# Editing a nanobody against a desulfoferrodoxin domain protein

The target was a bacterial desulfoferrodoxin ferrous iron-binding domain-containing protein: MELLSGDKISNNNRAANMLRTVFYVCPVCSNVIPAAGQAAISCCGISLPQLEPEEMNGEHMVRIEAVEDEQFVTLDHPMSKTHFISFIAWVSGDRVELVKLYPEVNAQCRLHMRGHGYLYLYCNRHGLMRKRL

The starting binder was a nanobody of 122 residues: QVQLQESGGGLVQAGGSLRLSCAASGTTVEDNLTGWYRQAPGKEREFVATINDEGFKQYADSVKGRFTISRDNAKNTVYLQMNSLKPEDTAVYYCAVLKRVPDDPYRRDAYWGQGTQVTVSS

Folding the sequences together gives this model.
């Protein structure tokens, strides 16, 4: 095998805007790390995988209602200490807005969703899901 | 006292298969997030596969389609079927039980086995 001197490490994470945001979540402490592209992330002694979102479906469908200059996002989902939506995030070309939710309140938040982008939610049992808007 | 005992590791040629087992005591695999992590020399422990209390399974992208996690609740044992093994799968594989902390729904206590070596030769 011929080894090329000065081999280039190719990085396809050209983050010209925030639409390429990816998420990492620690299974030990629930640290949520949004990044503008793929990165090597560790937390609690564990190398975290980049989460691959699924399409929102069934029990994770959201409702969005405009209220003045905000969007009120709700869903019918358990919010018990063992099964809850831990965060909802809006990602557009120039911003990431992440709202951490807590058990024993309704699964809802207000976001400033302008233009088009991705709405993400994370279920502590079912992982990351998104909807393109 | 939570104890996890892995077994089933060994030396295998590329393209081969192995089945790892993790017998748990002091906790139940059915009630917790359980699974497998691996650590190669000079690297941090990385996610391979988990199964939660509902049976929902998650896999690292590098092993999807090749590895299958399962459990036997009656034997309190979790398994990892590893097919189409590659040299880059060479690592110590650790069984993990992540138990919820009752007073903090965002935290888990991580319990690890001692690990079983998997070596995939080219």

In the starting model, the binder's CDR3 loop lay against target residues Pro27 to Ser30, Lys81 to Ser86 and Lys100 to Pro103. CDR2 met the target's Arg125 and His126, while the framework lay along a target loop carrying Ser42, Ile46, Ser47 and Pro49. Residues are numbered sequentially along each chain, not by an antibody scheme.

Every structure here was computed and every binding outcome predicted from it, with nothing measured. Each candidate was made from the running best, initially the starting design, and compared with it.

1. For Glu54 to Asp, in the binder's CDR2, predicted binding was essentially unchanged. Glutamate had rested against the target's Arg125, formed a salt bridge with it and hydrogen-bonded to His126. The shorter aspartate kept only the salt bridge, which suggested that the other contacts were dispensable. The edit was not kept.

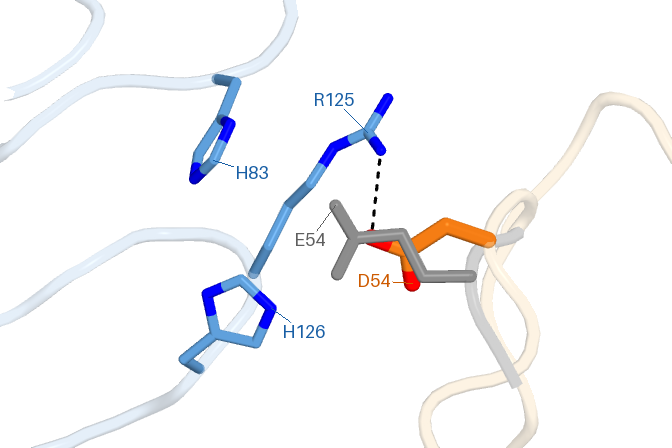
Binder Glu54 to Asp beside target His83, Arg125 and His126, with the old side chain gray, the new one orange and target residues blue. Each close-up shows one of several predicted models, with close polar atoms joined by dashes; the description keeps to bonds found in a majority of the models.

2. Introducing Arg107 to Ile into CDR3 left predicted affinity about where it was. Arginine had only grazed the target's Val28 and Cys29, whereas isoleucine settled against Cys29. A hydrophobic side chain is a reasonable partner for cysteine, but the closer contact brought no evident gain, and arginine stayed.

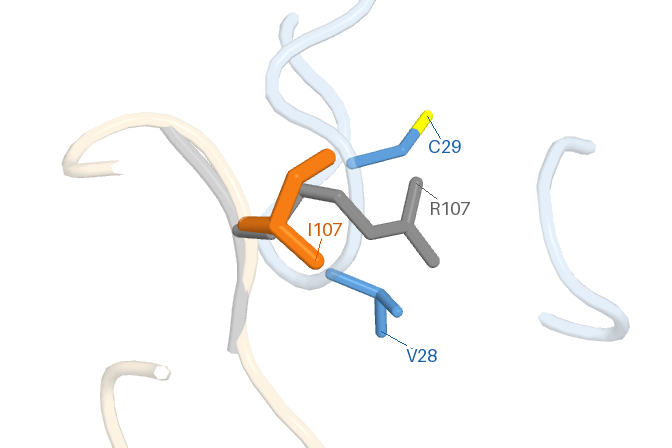
Binder Arg107 to Ile beside target Val28 and Cys29.

3. With Tyr106 to Leu in CDR3, the binder was predicted to hold the target less tightly. Tyrosine had nestled among the target's Ser30, Phe84, Ser86, Lys100 and Tyr102, hydrogen-bonding to the backbone of Ser86 and Leu101. Leucine kept a backbone hydrogen bond to Ser30 but touched only Ser30, Phe84 and Tyr102, and the binder's neighbouring Pro105 lost contact with Phe84. Leucine probably filled this pocket less well than an aromatic ring, and it was dropped.

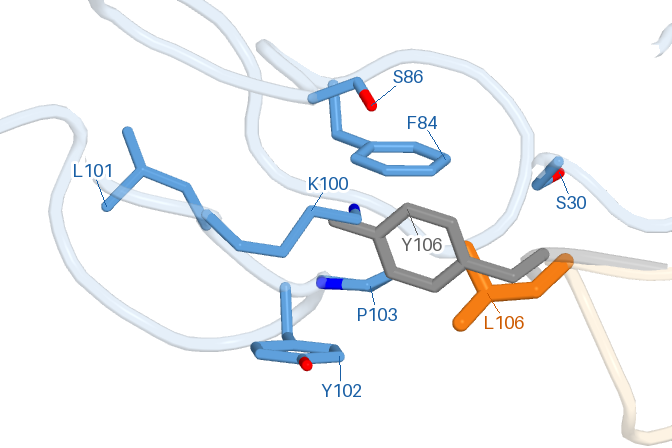
Binder Tyr106 to Leu among target Ser30, Phe84, Ser86, Lys100 and Tyr102.

4. The Tyr106 to Thr candidate showed greatly diminished binding in the model. The backbone bond to the target's Ser30 survived, but the small side chain reached only Phe84 and Pro103, and the binder's Pro105 again parted from Phe84. The steeper loss than with leucine was consistent with an even emptier pocket. Tyrosine stayed.

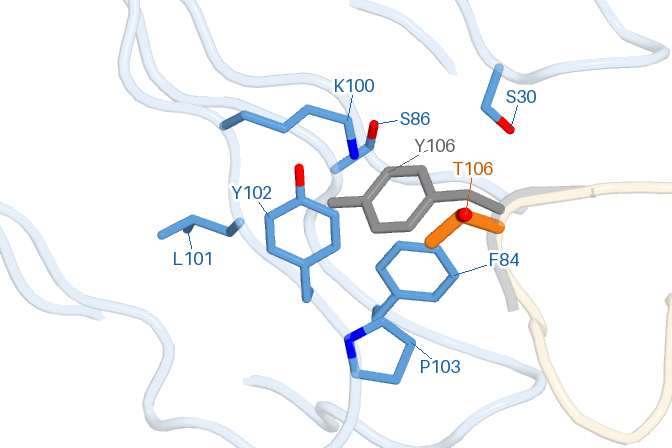
Binder Tyr106 to Thr among target Ser30, Phe84, Tyr102 and Pro103.

5. In a word, the prediction for Arg100 to Leu in CDR3 was neutral. Both side chains leaned on the target's Thr82. Arginine has a hydrocarbon stem that leucine can partly mimic, so this contact seemed not to require a charge. The running best remained as it was.

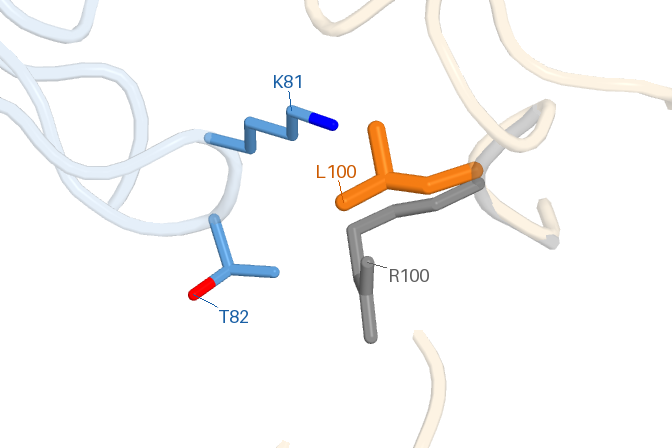
Binder Arg100 to Leu beside target Lys81 and Thr82.

6. The computed verdict on Arg108 to Lys in CDR3 was neutral for binding. Lysine gave up arginine's hydrogen bond to the backbone of the target's Pro27, while keeping the positive charge and the main-chain hydrogen bond with Val28. The bond to Pro27 apparently mattered little. The edit was set aside.

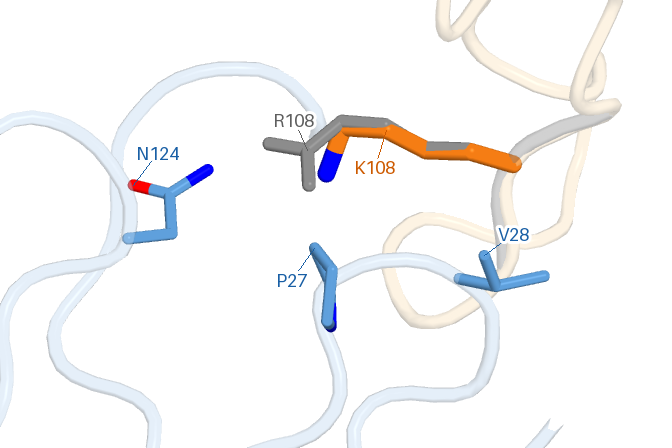
Binder Arg108 to Lys beside target Pro27, Val28 and Asn124.

7. For Arg108 to Leu, predicted binding weakened relative to the running best. Like lysine, leucine lost the bond to the target's Pro27 and kept the one with Val28, so the contacts did not explain the difference. A positive charge or a long side chain with a polar tip may suit this position. Arginine was retained.

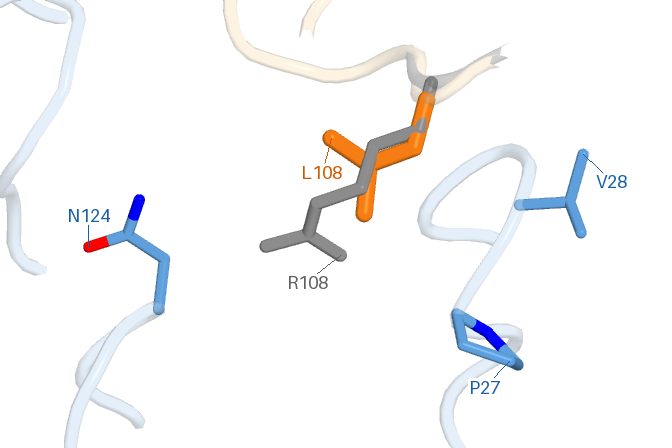
Binder Arg108 to Leu beside target Pro27, Val28 and Asn124.

8. Introducing Phe56 to Tyr into CDR2 kept the modelled affinity about level. Either ring lay against the target's His126, and the added hydroxyl found no hydrogen-bonding partner on the target. The edit was not carried forward.

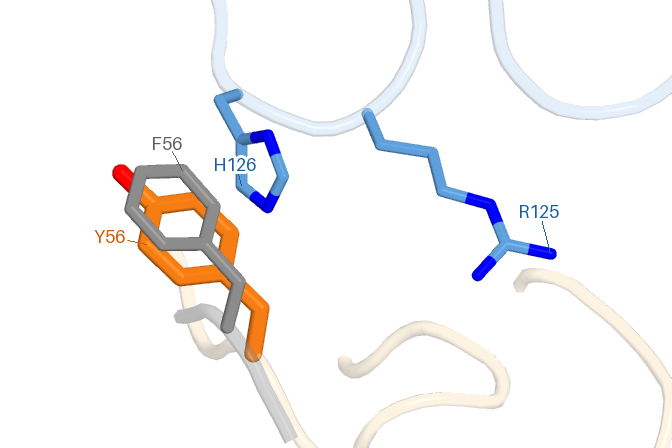
Binder Phe56 to Tyr beside target Arg125 and His126.

9. With Glu54 to Lys, the binder appeared to bind less tightly in the model. Lysine still lay along the target's Arg125, but the salt bridge gave way to neighbouring positive charges, and the hydrogen bond to His126 disappeared. Repulsion was the likely cause, and the candidate was discarded.

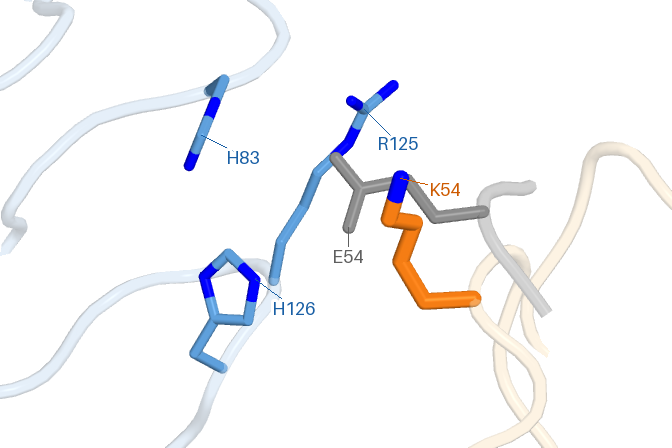
Binder Glu54 to Lys beside target His83, Arg125 and His126.

10. In the Glu54 to Leu candidate, predicted binding was preserved. Leucine made neither salt bridge nor hydrogen bond, but it rested against the target's Arg125 and His126. Taken with aspartate and lysine, this suggested that avoiding a positive charge here mattered more than supplying a negative one. Glutamate stayed.

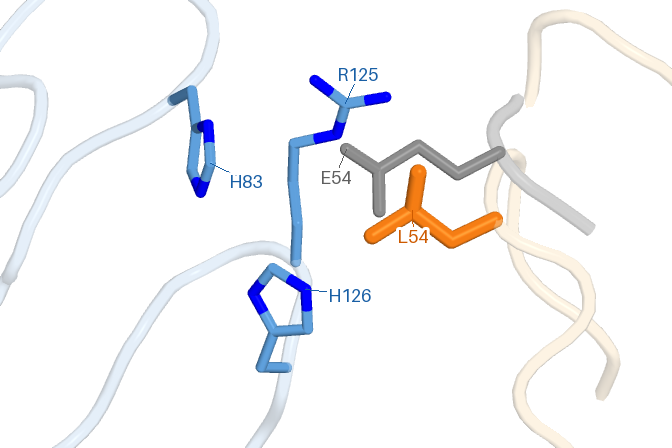
Binder Glu54 to Leu beside target His83, Arg125 and His126.

11. Put briefly, the prediction for Pro105 to Leu in CDR3 was far worse. Proline had fitted against the target's Lys81, Phe84 and Pro103. With leucine, the binder could not be placed reliably on the target, so no new contacts could be read. Proline restricts the backbone and may have held the loop in shape, although that remained a guess. The edit was rejected.

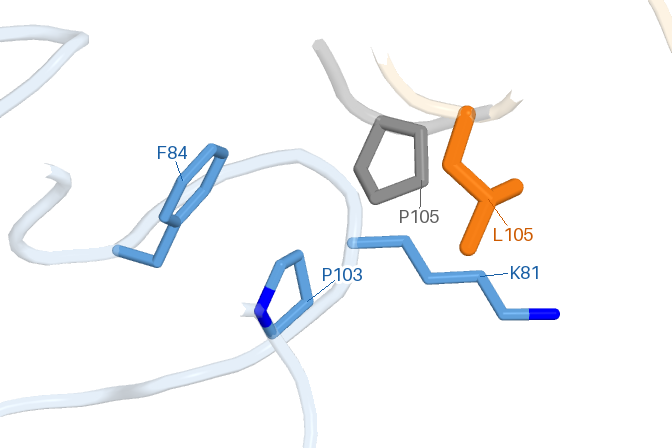
Binder Pro105 to Leu with target Lys81, Phe84 and Pro103.

12. The change of Tyr106 to Gln was predicted to destabilize binding. Glutamine kept the backbone bond to the target's Ser30, touched Phe84, Tyr102 and Pro103, and hydrogen-bonded to Lys100 and the backbone of Leu101. Once more, the binder's Pro105 lost contact with Phe84. Polar bonds seemed unable to replace a broad, flat ring, and the running best stood.

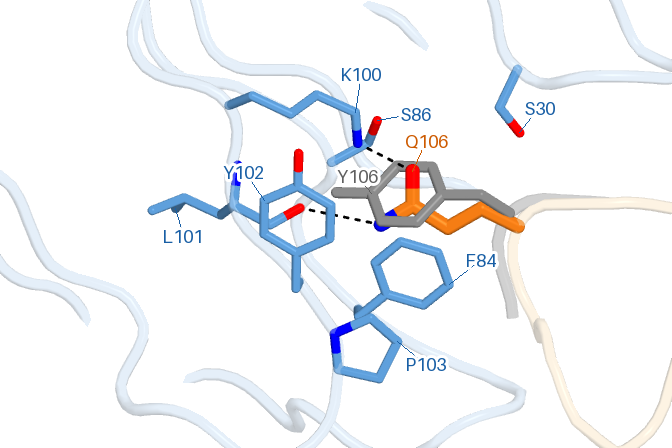
Binder Tyr106 to Gln among target Phe84, Lys100, Leu101, Tyr102 and Pro103.

13. For Phe56 to Arg, predicted binding improved relative to the running best. Arginine preserved the contact that phenylalanine had made with the target's His126. It also added a hydrogen bond to that residue's backbone and a salt bridge with the target's Glu54, a different residue from the binder's Glu54. Its long reach and charged tip probably engaged partners that the rings could not. This candidate became the running best.

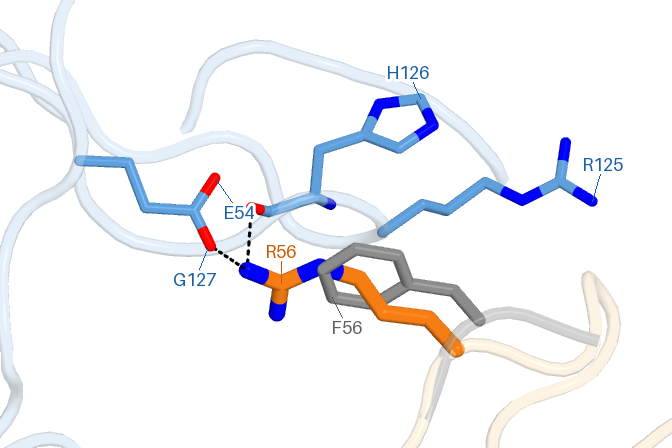
Binder Phe56 to Arg beside target Glu54, Arg125, His126 and Gly127.

14. Introducing Ala110 to Val into CDR3 made little difference to expected affinity. Alanine had scarcely reached the target's Val28, and the larger valine made fuller hydrophobic contact with it. As at binder position 107, extra contact with this target loop went unrewarded. Alanine stayed.

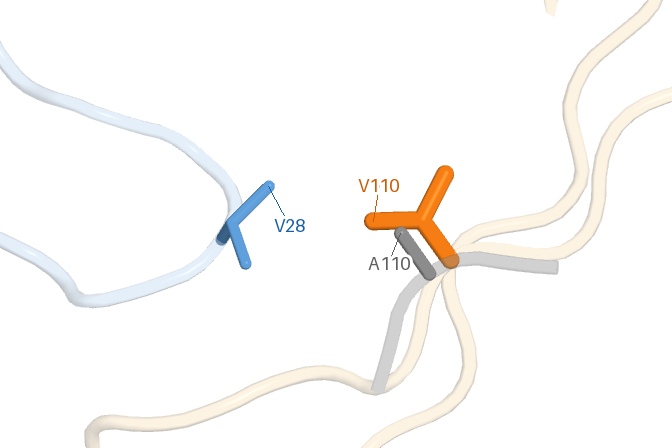
Binder Ala110 to Val beside target Val28.

15. With Arg56 to Asn, the binder was expected to bind less tightly. Asparagine only brushed the target's Arg125 and His126, losing the salt bridge to the target's Glu54 and the bond to the His126 backbone. Polarity without length or charge seemed insufficient, and arginine was kept.

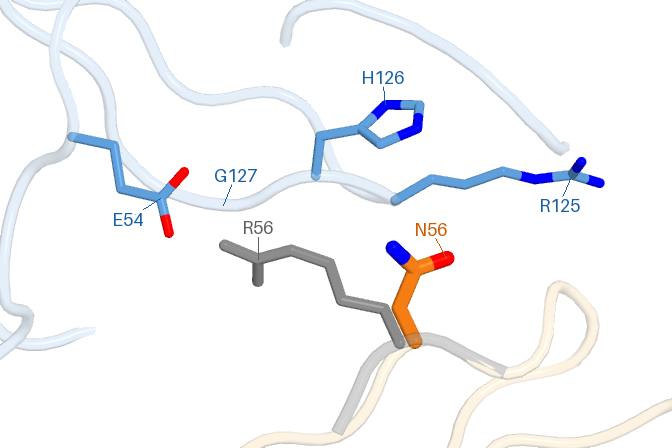
Binder Arg56 to Asn beside target Glu54, Arg125 and His126.

16. The Arg56 to His candidate had diminished binding in the prediction. Histidine made only glancing contact with the target's Arg125 and His126 and reproduced none of arginine's polar bonds. Being shorter and mostly uncharged at neutral pH, it was probably a poor partner for the target's Glu54. Arginine again stayed.

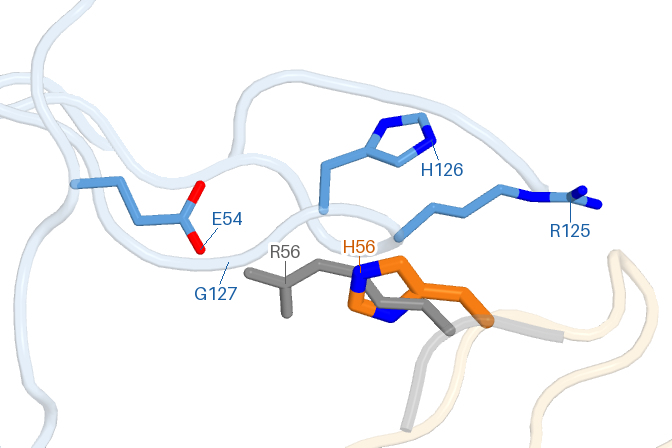
Binder Arg56 to His beside target Glu54, Arg125 and His126.

17. Summed up in a word, the prediction for Arg107 to Gly was worse. Faint contact with the target's Val28 and Cys29 shrank to faint contact with Val28 alone, hardly enough to explain the result. Since isoleucine had been tolerated, glycine may have made CDR3 too flexible. The edit was dropped.

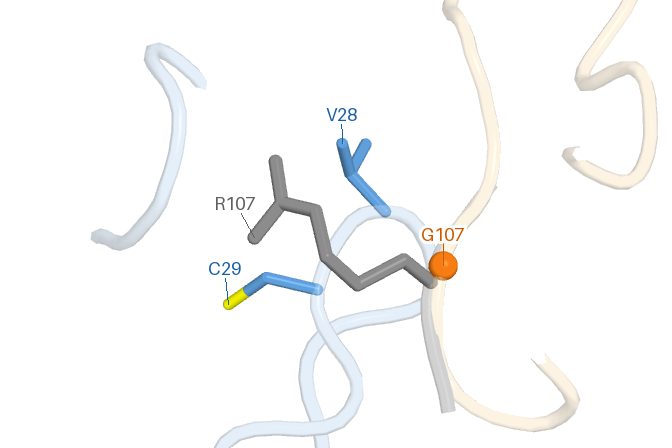
Binder Arg107 to Gly beside target Val28 and Cys29.

18. The computed verdict on Tyr106 to Phe was that it stabilized binding. Phenylalanine gave up the hydroxyl's bonds to the backbone of the target's Ser86 and Leu101, and no longer pressed against Ser86. It kept the backbone bond to Ser30, still sat among Ser30, Phe84, Lys100 and Tyr102, and gained contact with Pro103. The ring may have seated better without the hydroxyl, or avoided the cost of pulling that group out of water. This candidate became the running best.

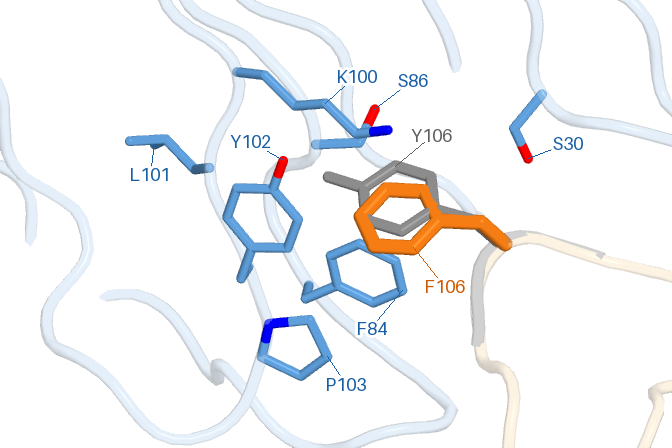
Binder Tyr106 to Phe among target Ser30, Phe84, Lys100, Tyr102 and Pro103.

The best design overall carried Phe56 to Arg and Tyr106 to Phe. It was predicted to bind better than the starting design, and its interface was modelled with confidence.

Its sequence was: QVQLQESGGGLVQAGGSLRLSCAASGTTVEDNLTGWYRQAPGKEREFVATINDEGRKQYADSVKGRFTISRDNAKNTVYLQMNSLKPEDTAVYYCAVLKRVPDDPFRRDAYWGQGTQVTVSS

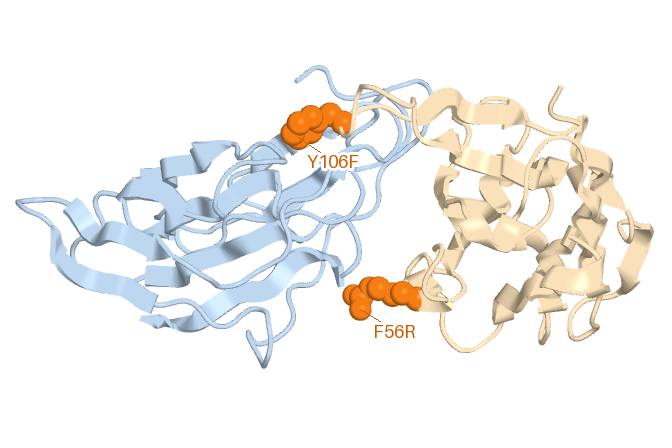
The whole final complex, with the target pale blue, the binder pale orange and the changed side chains, Arg56 and Phe106, as orange spheres.

Against this target, the predictions favored a CDR3 with Pro105 followed by an aromatic ring at position 106, both set against the target's Phe84. Phenylalanine did best at 106, then tyrosine, while leucine, glutamine and especially threonine fell short. In CDR2 they favored a long, positive arginine at position 56, reaching the target's Glu54 and the backbone of His126. Other binder contacts, including Asn52 and Asp53 with the target's Arg125 and Tyr37 and Trp112 with its Ile46, persisted but were never edited, so their importance remained untested.

The predictions left more freedom elsewhere in the binder, accepting an acid or leucine at 54, arginine or leucine at 100, arginine or isoleucine at 107, arginine or lysine at 108, and alanine or valine at 110. They argued against a positive charge at 54, shorter polar side chains at 56, glycine at 107, leucine at 108 and, most strongly, leucine at 105 or a side chain as small as threonine at 106.